The target is bacterial dihydrofolate reductase.

Target sequence: MEINLIVAVDEKNGIGKDNKLPWHLPADLLHFKKLTTGFPIIMGRKTFDSIGRVLPNRRNIVISRQSNLEIPGAEVTDSLQGALDLCKDEKDVFIIGGAQIFGQALPLADSIYLTVIKHDFDADTFFPPIDKQNWKESTVCIEKPDEKNIYSYSFIKYIKA

Starting binder sequence: MSERGERLLRYFEENAGPIFRQLSNEEEVFEELRRVARENGVDPDSPEYREVMRLFLARFGSDLMVLFDMEESEFEEFQ

All structures and binding effects described here are computed, and none has been measured.

## Trial 1: S62A

The mutation S62A removes a hydroxyl from helix 3 of the binder, where the serine rests against the target's P26, L29 and L30. Predicted binding is improved, and the variant becomes the best design so far. A62 touches the same residues. They are all nonpolar, so a methyl group probably suits them better than a hydroxyl that is costly to shield from water.

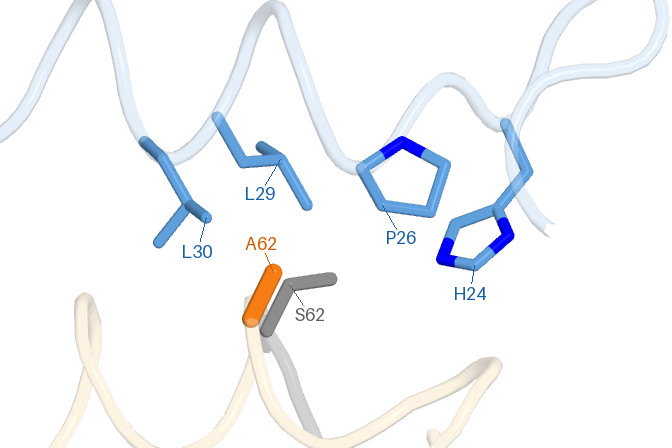
S62A is shown with the old side chain in gray, the new one in orange and target residues H24, P26, L29 and L30 in blue. These views use one predicted model apiece and draw its polar contacts as dashes; the text goes by what most predictions agree on, which may be fewer bonds.

## Trial 2: V66W

With A62 in place, V66W enlarges a helix 3 residue that touches the target's L29 and K33. The variant ranks lower and is set aside. W66 reaches target residues L29, F32, I51 and L55, but the binder's A62 loses contact with L29, and its M70 loses a backbone hydrogen bond to K33. The bulky ring may displace its neighbors as it fits in.

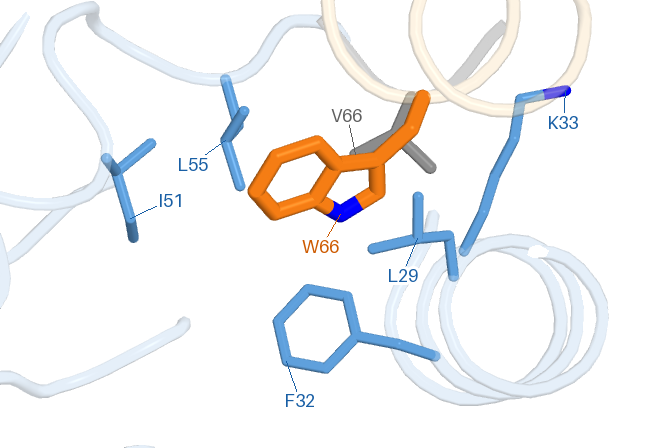
V66W is shown among target residues L29, F32, K33, I51 and L55.

## Trial 3: L67D and M70Y

L67D replaces a helix 3 leucine lying against the target's R53, and M70Y changes the loop residue whose backbone bonds to the target's K33. Together they are predicted to diminish binding, and neither is kept. D67 still touches R53 and adds a backbone hydrogen bond to it, while Y70 retains the bond to K33. The binder's M65 and V66 gain backbone bonds to target K33 and R58, respectively, but its S24 loses one to R53. These mixed changes do not explain the result.

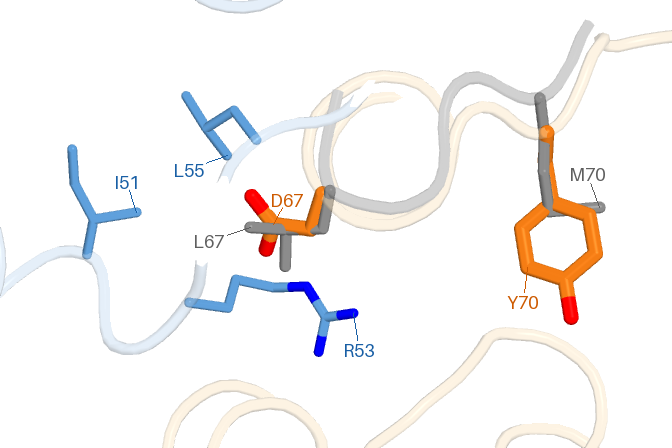
L67D and M70Y appear with target residues I51, R53 and L55.

## Trial 4: M70W and E72K

M70W puts tryptophan at the loop position bonded to the target's K33, while E72K reverses the charge of a helix 4 residue that grazes the target's K148. Predicted binding is reduced, so both are dropped. Neither new residue holds a steady target contact. The binder's V66 gains a backbone bond to target R58, and its S24 loses the one to R53. Loop distortion or repulsion between lysines could be responsible, but the trial cannot separate them.

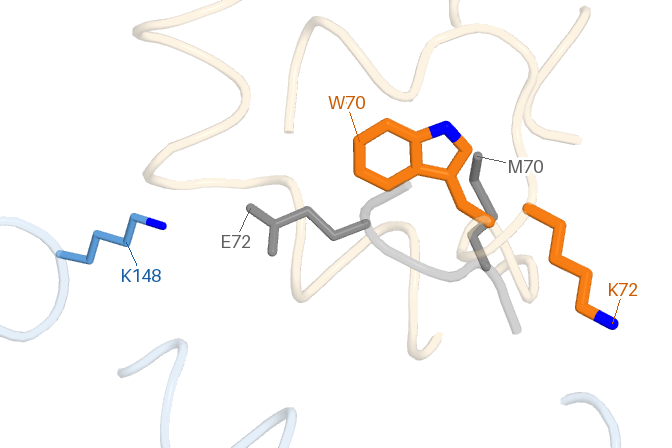
M70W and E72K are drawn with the target's K148.

## Trial 5: L23A

L23A shortens a binder loop residue whose backbone forms a hydrogen bond with the target's R53. Predicted binding is essentially unchanged, and leucine stays. A23 makes the same bond, which suggests that the side chain matters little here. Elsewhere, the target's K33 gains a backbone bond from the binder's M65 and loses a salt bridge with its E71.

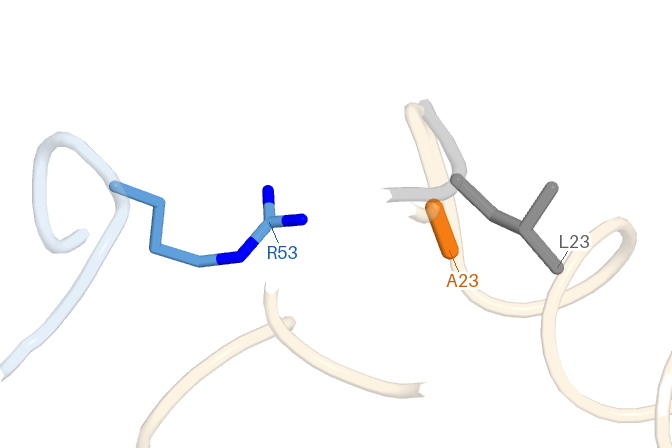
L23A is shown beside the target's R53.

## Trial 6: V66H

V66H places a polar ring where the binder's valine meets the target's L29 and K33. By the model, this variant is far less likely to bind, and it is not retained. It has no reliable placement on the target, so new contacts cannot be assigned. Histidine is probably a poor match, in both shape and polarity, for the largely nonpolar surface around L29.

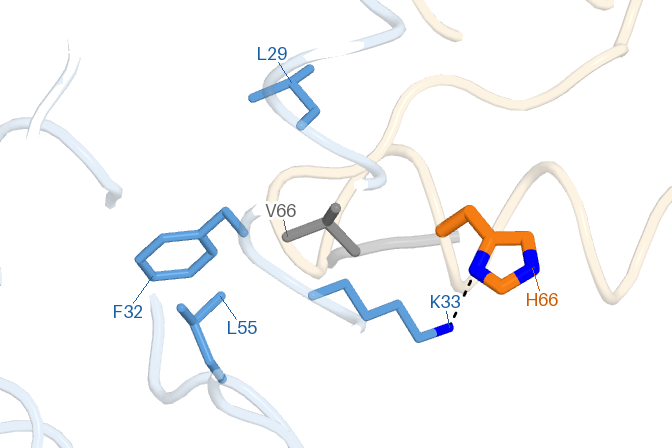
V66H appears with target residues L29, F32, K33 and L55.

## Trial 7: R21L

In helix 1, R21L replaces an arginine that hydrogen-bonds to the backbone of the target's I51 and lies against G52. The variant ranks lower than the best design so far, which keeps R21. Leucine preserves the G52 contact, but its side chain cannot donate a hydrogen bond. Losing that polar link is the likely cost.

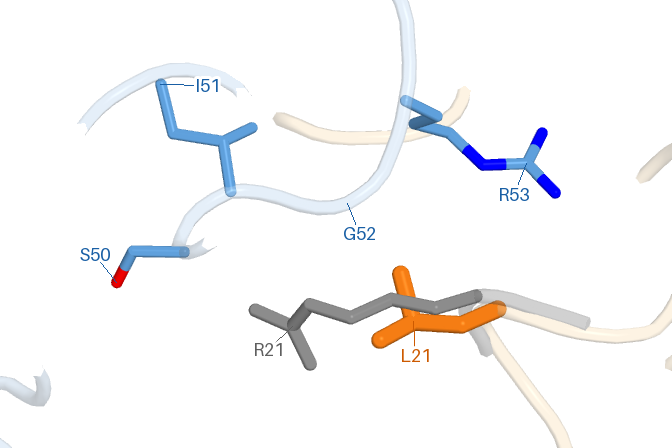
R21L is drawn next to target residues S50, I51, G52 and R53.

## Trial 8: F20Y and V66W

F20Y adds a hydroxyl to a helix 1 residue whose backbone bonds to the target's R53, and V66W replaces the valine touching the target's L29 and K33. Predicted binding is greatly reduced, and the pair is discarded. No dependable bound arrangement emerges. Since V66W alone has a milder effect, F20Y appears to add to the penalty, at least alongside tryptophan.

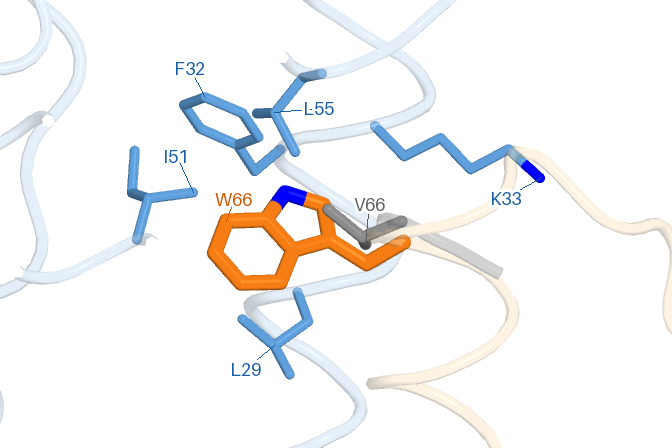
The V66W mutation is shown with target residues L29, F32, K33, I51 and L55.

## Trial 9: R21G

R21G removes the helix 1 side chain that bonds to the target's I51 backbone and contacts G52. The mutation is predicted to diminish binding and is not carried forward. G21 only brushes the target's G52 and R53. As with leucine, the missing hydrogen bond is a plausible cause, and glycine may also loosen the helix.

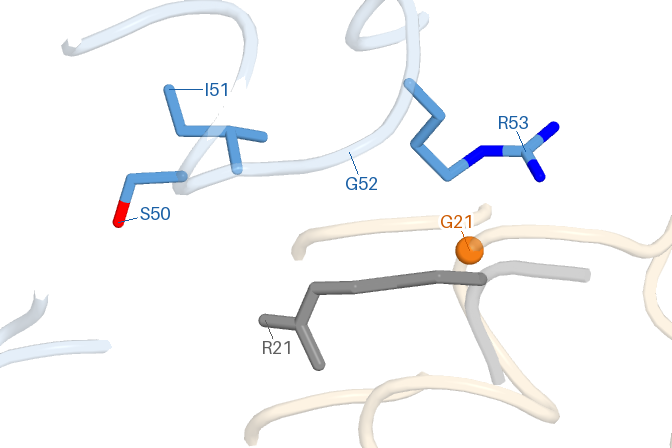
R21G appears alongside target residues S50, I51, G52 and R53.

## Trial 10: R59E and V66I

Both mutations lie in helix 3. R59E reverses a charge at the fringe of the target's H24 and P26, and V66I adds a carbon to the side chain touching L29 and K33. The variant ranks lower, leaving the best design so far as it is. E59 keeps the same faint contacts, while I66 touches target K33 and L55 but no longer L29. The binder's M70 also loses its bond to K33. An altered fit at position 66 may contribute, although neither mutation is tested alone.

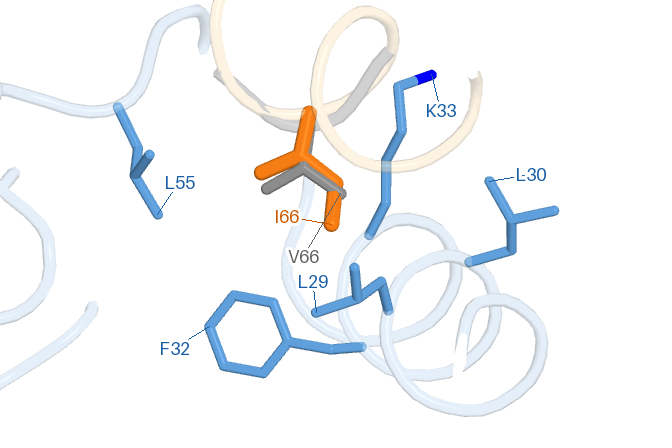
V66I is shown among target residues L29, L30, F32, K33 and L55.

## Trial 11: D69L

D69L changes the loop after helix 3, where the aspartate forms a salt bridge with the target's K33, touches P56 and hydrogen-bonds to N57. The variant ranks far lower and is rejected. The model cannot place it on the target with confidence. Leucine cannot make the polar contacts, and its branched, nonpolar bulk may be hard to accommodate in this loop.

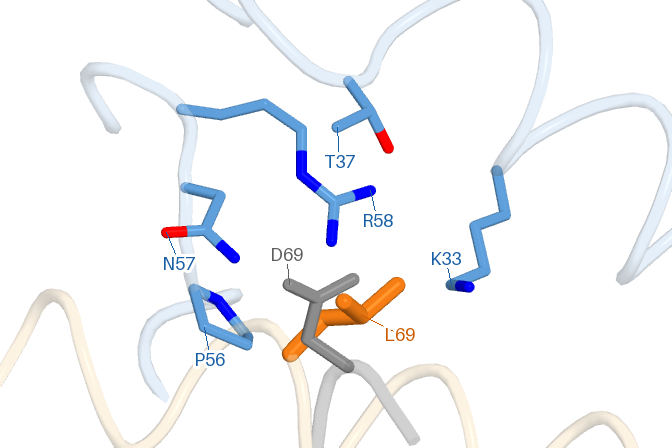
D69L is laid onto the earlier design's pose, near target residues K33, T37, P56, N57 and R58.

## Trial 12: V66A

V66A trims the helix 3 side chain that meets the target's L29 and K33. Predicted binding is sharply reduced, so valine remains. The variant lacks a well-defined position on the target. Alanine is probably too small to fill the site, which, given the tryptophan and histidine results, seems to select for size as well as nonpolar character.

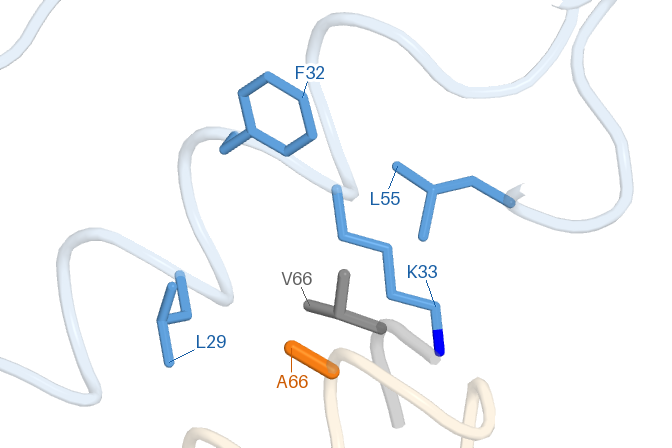
V66A is drawn with target residues L29, F32, K33 and L55.

## Trial 13: M65E and D69Y

M65E introduces a charge where helix 3 rests on the target's L30, and D69Y replaces the loop aspartate that engages the target's K33, P56 and N57. The pair is predicted to diminish binding greatly and is not kept. No trustworthy complex is available for reading contacts. A carboxylate against leucine and a large ring in the loop are both possible causes.

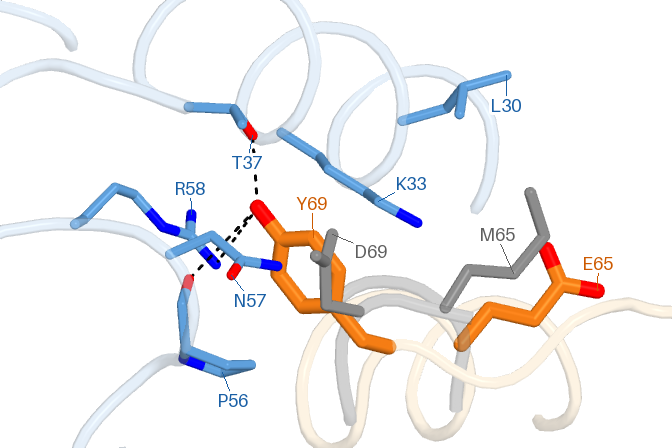
M65E and D69Y appear with target residues including L30, K33, P56 and N57.

## Trial 14: L23M and V66K

L23M alters the loop residue whose backbone bonds to the target's R53, while V66K puts a charge at the helix 3 contact with L29 and K33. The model finds this variant much less likely to bind, and both mutations are dropped. Its placement on the target is unresolved. Position 23 tolerates alanine, so suspicion falls on the lysine, which would face a nonpolar patch and a like charge, though its effect is not isolated.

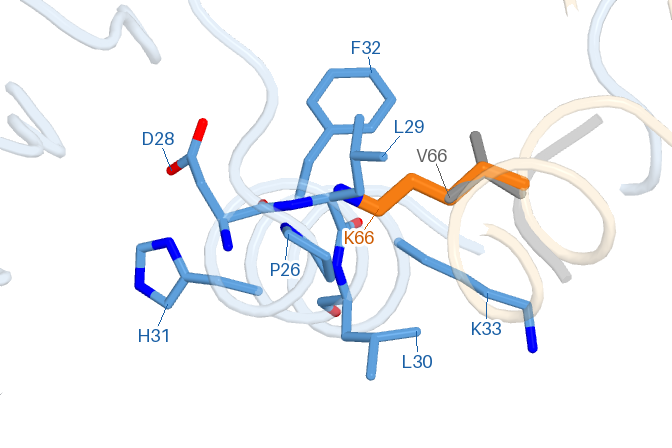
V66K is laid onto the earlier design's pose, with target residues including L29, L30, F32 and K33.

## Trial 15: D69G

D69G removes the loop side chain at the binder's contact with target K33, P56 and N57. The mutation is predicted to boost binding and joins S62A in the best design so far. G69 only grazes P56, and the aspartate's salt bridge and hydrogen bond are gone. The binder also loses the S24 bond to R53 and the links from M70 and E71 to K33, so contacts do not explain the gain. Glycine may let the loop adopt a less strained shape that larger residues, including leucine and tyrosine, disfavor.

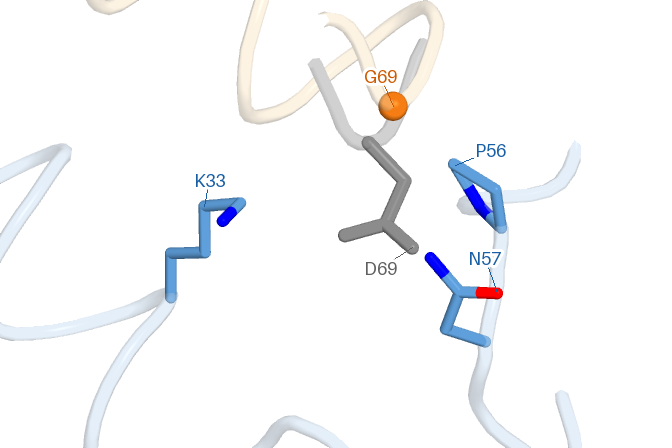
D69G is shown near target residues K33, P56 and N57.

## Trial 16: F12L and P18R

F12L and P18R change helix 1 residues that have no steady contact with the target. The variant ranks higher, and both mutations are carried forward. The new residues also stay out of steady contact. However, the binder's R21 gains a hydrogen bond to the target's S50 backbone, and its S24 and L67 gain backbone bonds to R53 as F20 loses its own. Replacing proline may make the helix more regular, but neither mutation can be credited alone.

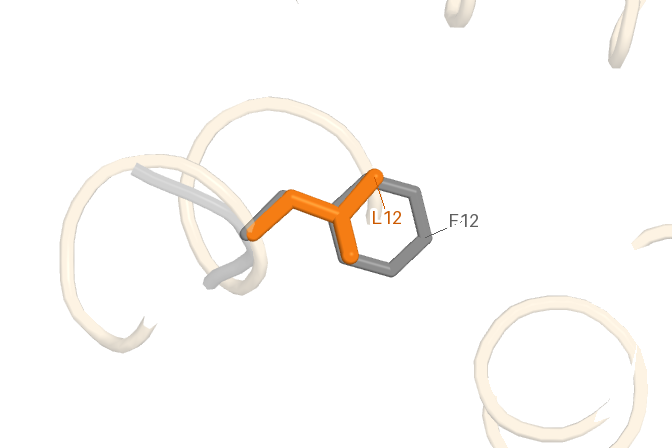
F12L is shown with no target residue close enough to be drawn.

## Trial 17: S24E

S24E adds a negative charge at a binder loop position whose backbone bonds to the target's R53. The variant ranks about level with the best design so far, and serine is retained. E24 makes the same backbone bond and forms no salt bridge with R53, which probably explains why the added charge makes little difference.

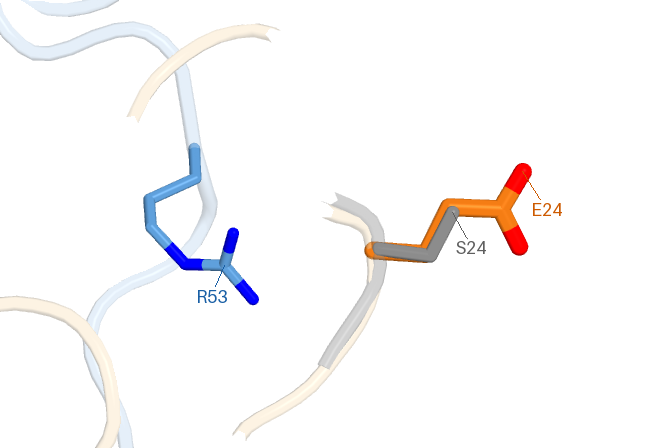
S24E is drawn beside the target's R53.

## The resulting design

The best design overall carries F12L, P18R, S62A and D69G, and it ranks far higher than the starting binder.

Final binder sequence: MSERGERLLRYLEENAGRIFRQLSNEEEVFEELRRVARENGVDPDSPEYREVMRLFLARFGADLMVLFGMEESEFEEFQ

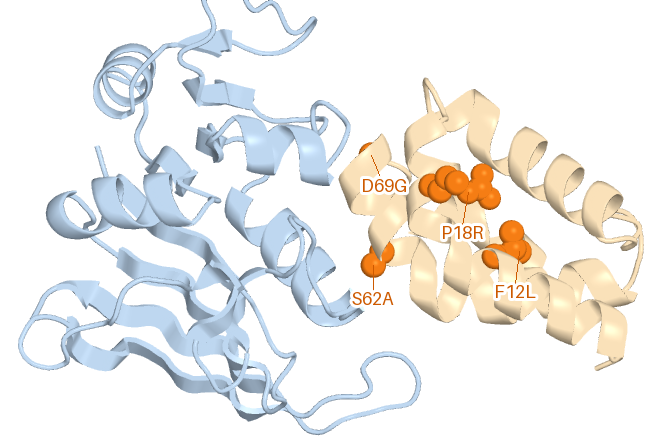
The whole final complex is shown with the target in pale blue, the binder in pale orange and the side chains that differ from the start as orange spheres.

## What the predictions favor

The predictions favor a helix that lays well-sized nonpolar side chains on the target surface formed by P26, L29, L30, F32, K33 and L55. Binder position 62 prefers alanine to serine, and M65 covers L30 and K33. Position 66 does best with valine. Tryptophan ranks lower there and alanine and histidine far lower, while isoleucine and lysine appear only in paired mutations that also rank lower. At the edge of this patch, the binder's R59 and D63 hydrogen-bond to the target's H24, and its F60 rests against the same residue.

The other anchor is the target's stretch from D49 to R53. Binder position 21 favors arginine over leucine or glycine, probably as a long hydrogen-bond donor, and in the final model it reaches the backbone of D49 and S50. The target's R53 is held by the backbones of binder residues 23, 24 and 67 and lies against L67 and F68. Alanine at 23 and glutamate at 24 are tolerated without benefit.

Outside these anchors, the model favors glycine at binder position 69 and the combination of L12 and R18 in helix 1. It argues against leucine at 69 and, less directly, against other bulky residues there or charges at 65 to 67. Additional polar contacts are an unreliable guide in themselves, since a design can give up its salt bridges to the target's K33 and still have better predicted binding.